# Editing a minibinder against a Rhodothermales DUF3052 protein

The target was a DUF3052 domain-containing protein from Rhodothermales.

Target sequence: MSRALWQKLGYKPGTVAVADEAPERYRSLLAGLPGGVTFGTLDDRPTLVHHFTTEAAGLDARLAVFADAIARNGAIWVSWPKKGSGVASTVTGDVVRGAAFPLGLVDVKVCAVDDTWTATKLVIRKELR

Starting binder sequence: SLSFADYLREYARKNKLDEYVARRLIRMFMYLRALYRMLREAGGSKRARRRLERQIRRARESFYRALRRNGASEEIIERLERFFQ

A model of the two together, with the target as the first chain:
């Protein structure tokens, strides 16, 4: 089934989102986004954080910040460059999981954002919600 | 004697914070400390120093916010401020 990117990422009416370090075109990638979505800050108890990174260093600290900030049923999407995209990166899926698991986060979904960026969805472990 | 990371571990235990909250706070502290170390050791590049200063400000704001959300008193915040001077 072919779905719009905003649907794959879980945007919906009522979403309070933070786009962190997002590429300039991020909002155009969300074409068709429904009304009722608010882009705010980490102080707003976001239900969706989408973090873009190319550097493994410090990722665990960034994820710790996001996990503290999100609503308990919220999600943290982490995007890094695909292999072959031409964008240098020290981030891999294993790097993301290694940073996330000790913090009580688990990966539950993967999707492509565009030709450059892949994404993994992290959520707070069920027993911690 | 004890490092400030050990102080945070004792703080978390004393205040009965769950282990994942404690781990998140310790990761934030260690990252902030590493950024300050990098700034002290930075060479003459103004651009590199400005980047580190921005990272420090963001990391500090996030860490103090997390501490307050998890019950830290202003006394604890003040001790941390002195530690990072």

All structures and binding outcomes described here were predicted by computation rather than measured.

## Helices 2 and 3 along the target's helical face

Trial 1 combined R24I, R58E and R69Q. Binder R24 lay against target A64, A67 and L103 and hydrogen-bonded to the L103 backbone. Binder R58 formed salt bridges with target D20 and E21, while binder R69 paired with target D68 and bonded to the L42 backbone. The variant ranked worse, and the starting binder remained the working design. The model could not place the variant reliably. Removing three arginines from a largely acidic site probably cost favorable pairings, but no single edit could be blamed.

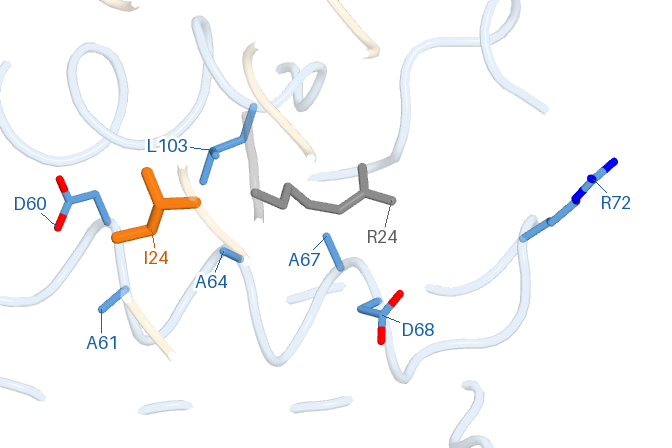
R24I near target A64, A67 and L103, with the old side chain gray, the new one orange and target residues blue. In every panel, a dashed line is a polar contact in that particular model; the text counts only contacts that most of the models share.

Trial 2 made S62E in binder helix 3, where the serine rested against target V65. Predicted binding was greatly improved, and E62 entered the working design. The glutamate kept the V65 contact and added a salt bridge to target R62. It may have filled the space over V65 better than the small serine, so the gain need not have come from the charge pair.

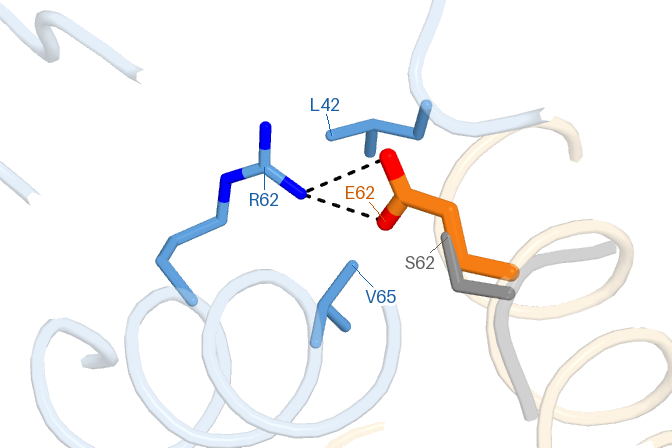
S62E beside target L42, R62 and V65.

Trial 3 introduced A66G at a binder alanine that only grazed target D68. The calculation strongly disfavored the edit, and it was dropped. No dependable binding arrangement emerged. So faint a contact hardly explained the loss; more likely, flexible glycine destabilized helix 3, which carried several interface residues.

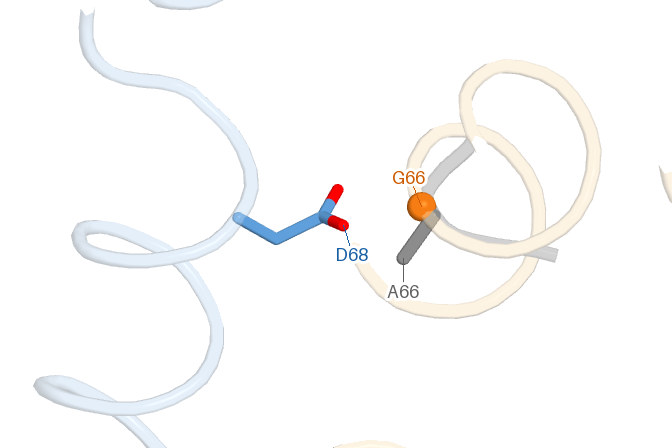
A66G laid onto the earlier design's pose, with target D68.

Trial 4 brought together R58Y, A66K and R69N. Binder R58 paired with target D20 and E21, and binder A66 lightly brushed target D68. Binder R69 now bridged target D43 and D68 while leaning on A69. This variant was predicted to bind much more weakly and was set aside. Its position on the target was uncertain. Losing both arginines' salt bridges was a plausible cause, although the lysine's effect could not be separated.

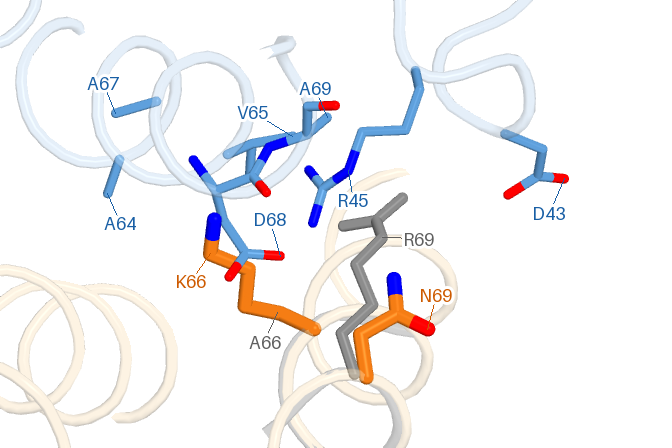
R69N and A66K overlaid on the earlier pose, near target D43, R45, D68 and A69.

Trial 5 tested R24M, replacing the binder arginine that covered target A64, A67 and L103 and bonded to the L103 backbone. It ranked worse, so R24 stayed. Methionine kept the nonpolar contacts and reached target D68, but could not donate the hydrogen bond. Binder Y20 also left target P102, L103 and G104 for A67, and binder D18 gained a salt bridge to target R72. The arginine's backbone bond may have held this end of helix 2 in register.

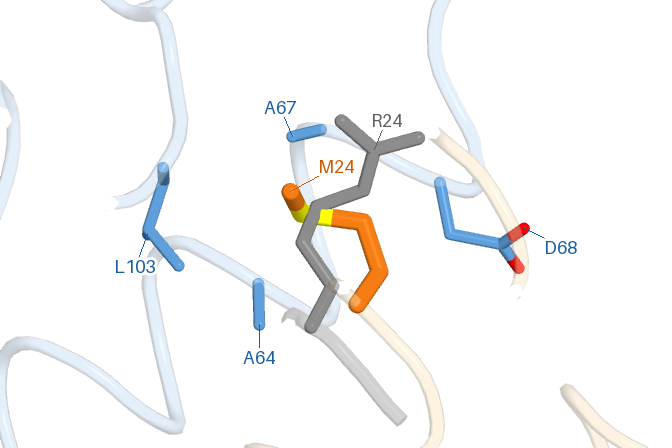
R24M among target A64, A67, D68 and L103.

Trial 6 reversed a charge with R69D. The binder arginine paired with target D43 and D68 and touched A69, while also lying close to the positive target R45. Predicted binding was sharply reduced, and the edit was discarded. The model found no trustworthy placement. Aspartate probably turned attraction to the two acids into repulsion, outweighing any benefit from nearby R45.

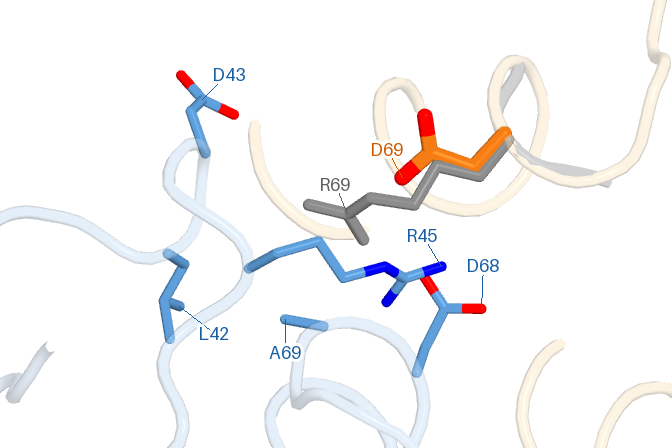
R69D superimposed on the earlier pose, with target D43, R45, D68 and A69.

Trial 7 made R27T in binder helix 2, where the arginine lay against target D60 and formed a salt bridge with it. The calculation favored the edit, and T27 was carried forward. Threonine gave up the charge pair but contacted target D60, A61 and A64. A compact side chain apparently fitted these small alanines better, and a salt bridge that competes with water can be worth little.

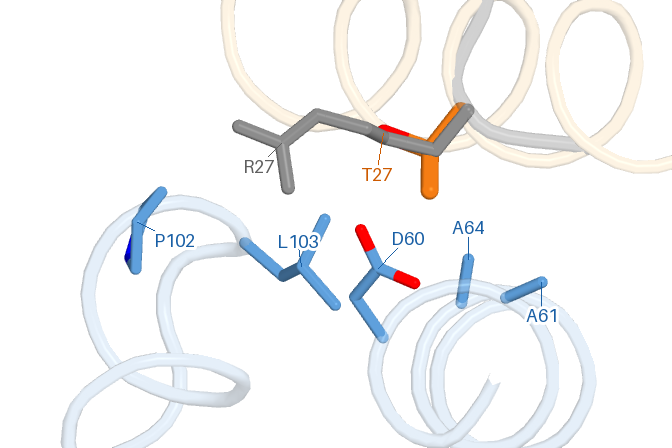
R27T facing target D60, A61 and A64.

## Helix 2 and the surface around target L103 and A64

Trial 8 combined Y20I, R23T and R65N. Binder Y20 covered target P102, L103, G104 and L128 and hydrogen-bonded to R125. Binder R23 touched target P102, and binder R65 paired with target D43. The variant ranked better, and all three edits joined the working design. I20 settled against target L103 and L128, whereas T23 and N65 made only glancing contacts. Binder R58 also regained an earlier salt bridge to target D20. An aliphatic side chain may have suited the two leucines, but the gain could only be assigned to the edits together.

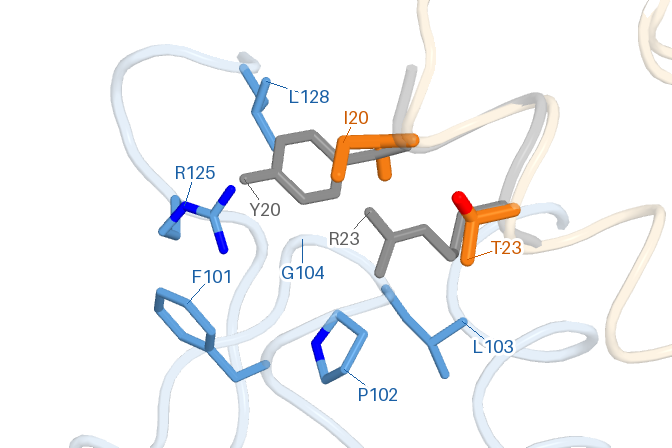
Y20I and R23T near target P102, L103, G104, R125 and L128.

Trial 9 applied R24I alone. The binder arginine still spanned target A64, A67 and L103 and bonded to the L103 backbone. By the model, the variant was far less likely to bind, and R24 was retained. No reliable complex was obtained. Like methionine, isoleucine could not make the hydrogen bond, and its shorter, branched shape probably also covered less of the patch.

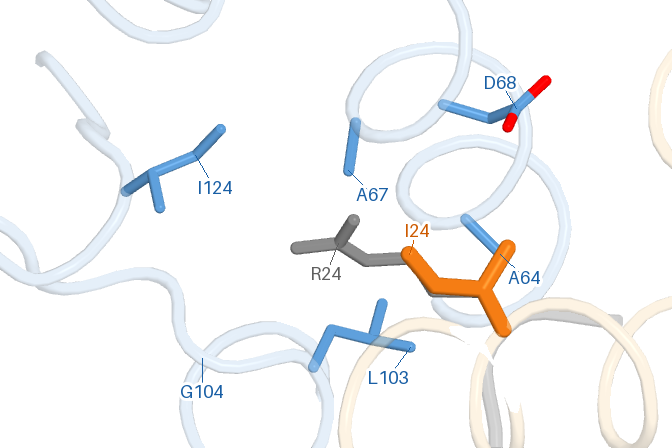
R24I with target A64, A67, L103 and G104.

Trial 10 grouped T27Y, M28V and A66H. Binder T27 contacted target D60, A61 and A64, binder M28 lay over target A64 and V65, and binder A66 skimmed target D68. The set ranked far worse and was not kept. Its binding geometry remained unresolved. The two rings may have crowded closely spaced helices, or valine may have lacked methionine's reach; the trial did not distinguish these possibilities.

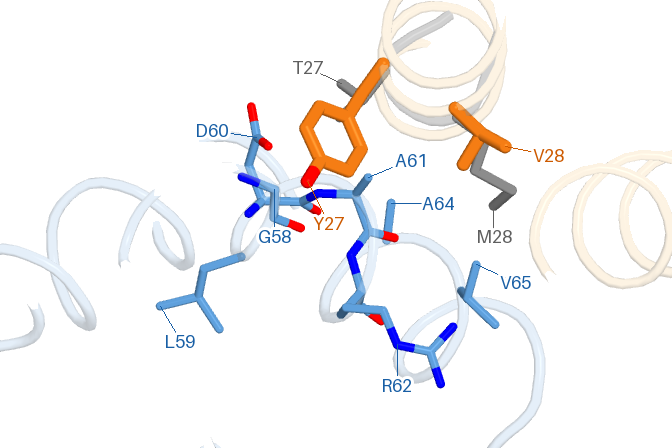
T27Y and M28V laid onto the earlier pose, beside target D60, A61, A64 and V65.

## The binder's periphery and its contact helices

Trial 11 made R82A in binder helix 4, at a residue with no lasting target contact. Predicted binding was essentially unchanged, and the working design kept R82. Alanine did not engage the target either, which probably explained the indifference.

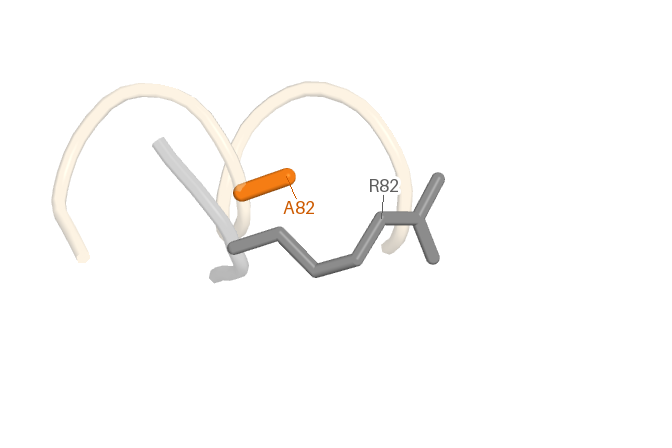
R82A, with no target residue close enough to be drawn.

Trial 12 placed Q55K in binder helix 3, where the glutamine had no consistent partner on the target. The variant ranked about the same and was not adopted. Lysine also found no partner, suggesting that extra positive charge did little without an acid to pair with.

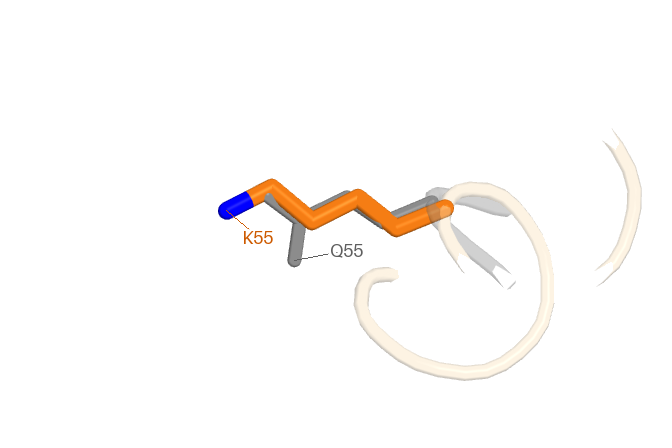
Q55K, with no target residue within drawing distance.

Trial 13 combined N15E, R24I and M28I. Binder N15 had no regular target contact, binder R24 held target A64, A67 and L103, and binder M28 covered target A64 and V65. The combination was strongly disfavored by the calculation and was dropped. The model could not settle on a placement. R24I alone had caused a large loss and could account for this one, leaving the other edits' effects unknown.

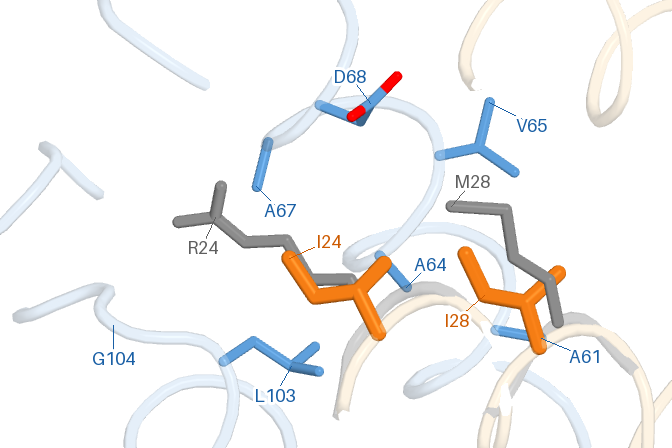
R24I and M28I overlaid on the earlier pose, near target A64, V65, A67 and L103.

## The patches at target L128 and V65

Trial 14 introduced D18R in a binder loop, where the aspartate just reached target L128. Predicted binding stayed about level, and D18 remained. Arginine rested against L128 and hydrogen-bonded to its backbone, while binder T27 lost contact with target A61. These changes may have offset each other, or a bond so near the target's chain end may have added little.

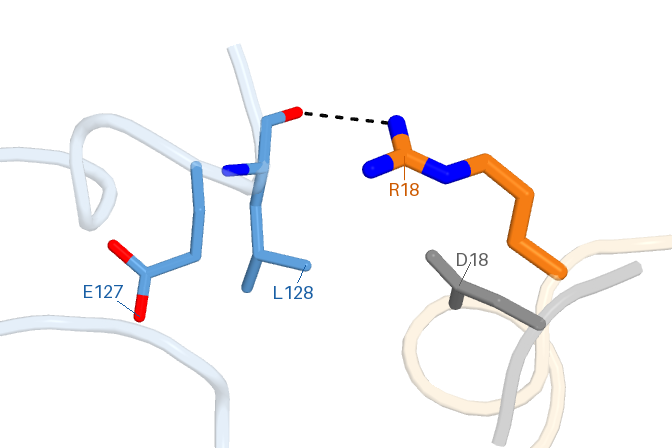
D18R beside target E127 and L128.

Trial 15 made I20S at the binder isoleucine lying against target L103 and L128. The variant was predicted to bind more weakly, so I20 stayed. Serine touched only L103. Binder T23 gained contact with target P102, but binder R58 lost its bridge to target D20. A small polar side chain probably left the leucine pair poorly covered.

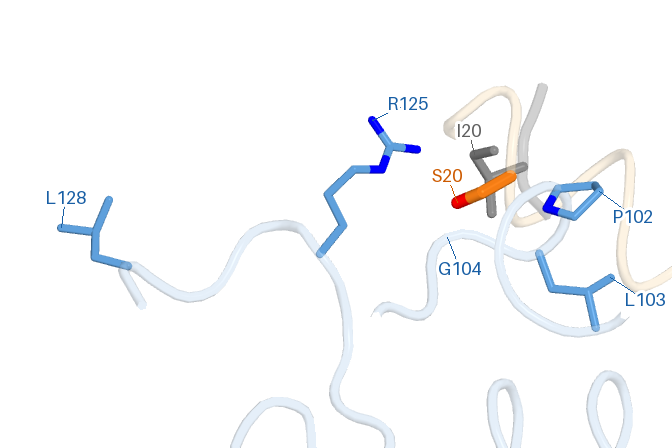
I20S near target P102, L103 and L128.

Trial 16 tested E62P, replacing the binder glutamate that paired with target R62 and lay against V65. It ranked about the same, and the working design kept E62. Proline preserved the V65 contact without the salt bridge, and binder R58 gained packing against target E21. The bridge therefore seemed dispensable, and both residues may have covered V65 better than serine. The contacts did not explain why proline, usually disruptive in a helix, was tolerated.

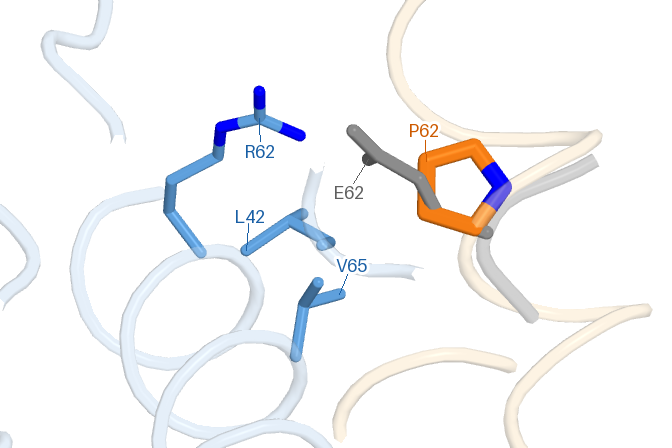
E62P with target L42, R62 and V65.

Trial 17 joined L17I, R24I and F83L. Binder L17 and F83 made no persistent target contacts, while binder R24 lay across target A64, A67 and L103 with its backbone hydrogen bond. Predicted binding was greatly reduced, and none of the edits was kept. The complex could not be modelled with confidence. Losing R24 was again the likeliest cause, though the other edits could have disturbed the binder's own fold.

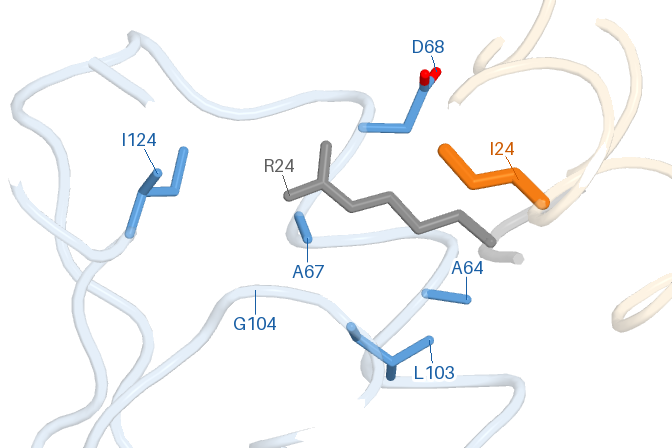
R24I superimposed on the earlier pose, with target A64, A67 and L103.

Trial 18 made I20R, at the binder position covering target L103 and L128. The variant ranked far worse, and I20 was retained. Arginine lost both leucines and touched only target G104. Its charged tip was probably a poor match for the nonpolar patch, of which even serine had kept a part.

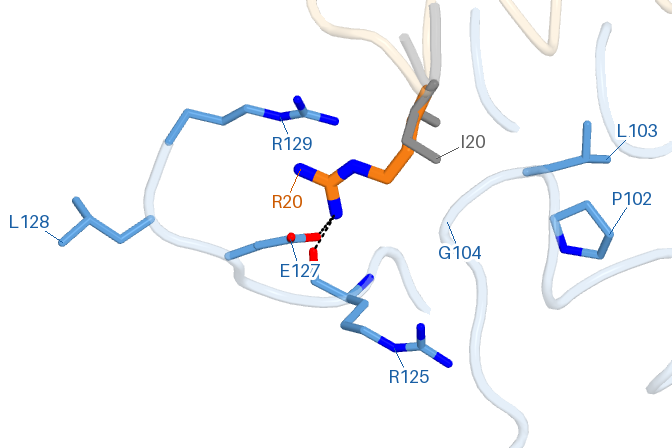
I20R among target L103, G104, R125 and L128.

## The whole interface

The best design was the one from trial 8, carrying Y20I, R23T, R27T, S62E and R65N. It ranked far better than the starting binder, and its interface was predicted with confidence.

Final binder sequence: SLSFADYLREYARKNKLDEIVATRLITMFMYLRALYRMLREAGGSKRARRRLERQIRRAREEFYNALRRNGASEEIIERLERFFQ

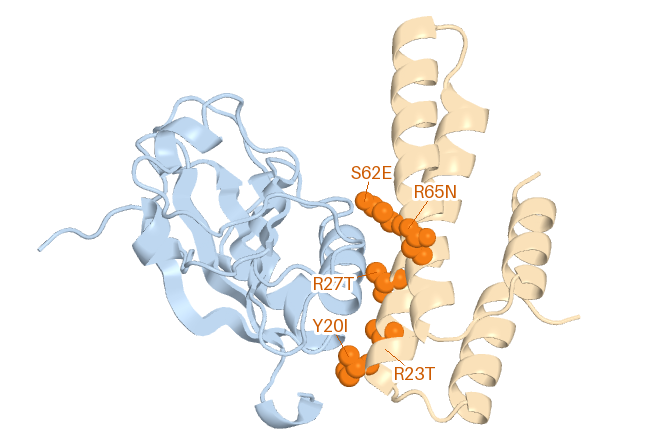
The final complex, with the target pale blue, the binder pale orange and side chains that differ from the start as orange spheres.

On binder helix 2, the predictions favored close nonpolar packing together with an arginine at position 24, long enough to cross target A64 and A67 and bond to the L103 backbone. Binder position 20 suited a hydrophobic residue such as isoleucine against target L103 and L128, and position 27 suited a compact threonine beside target A61 and A64. Binder M28 covered target A64 and V65, and binder Y31 covered target G58 and A61, though neither was tested alone.

On binder helix 3, the predictions favored glutamate or proline over serine at position 62, next to target V65, and arginine at 69, paired with target D43 and D68. The best design also kept binder R58 against target D20 and E21, and binder N70 bonded to target D68, with their individual importance untested.

Single edits away from the interface made little predicted difference. The binder changes to avoid, by the model, were methionine or isoleucine at 24, serine or arginine at 20, glycine at 66 and a negative charge at 69.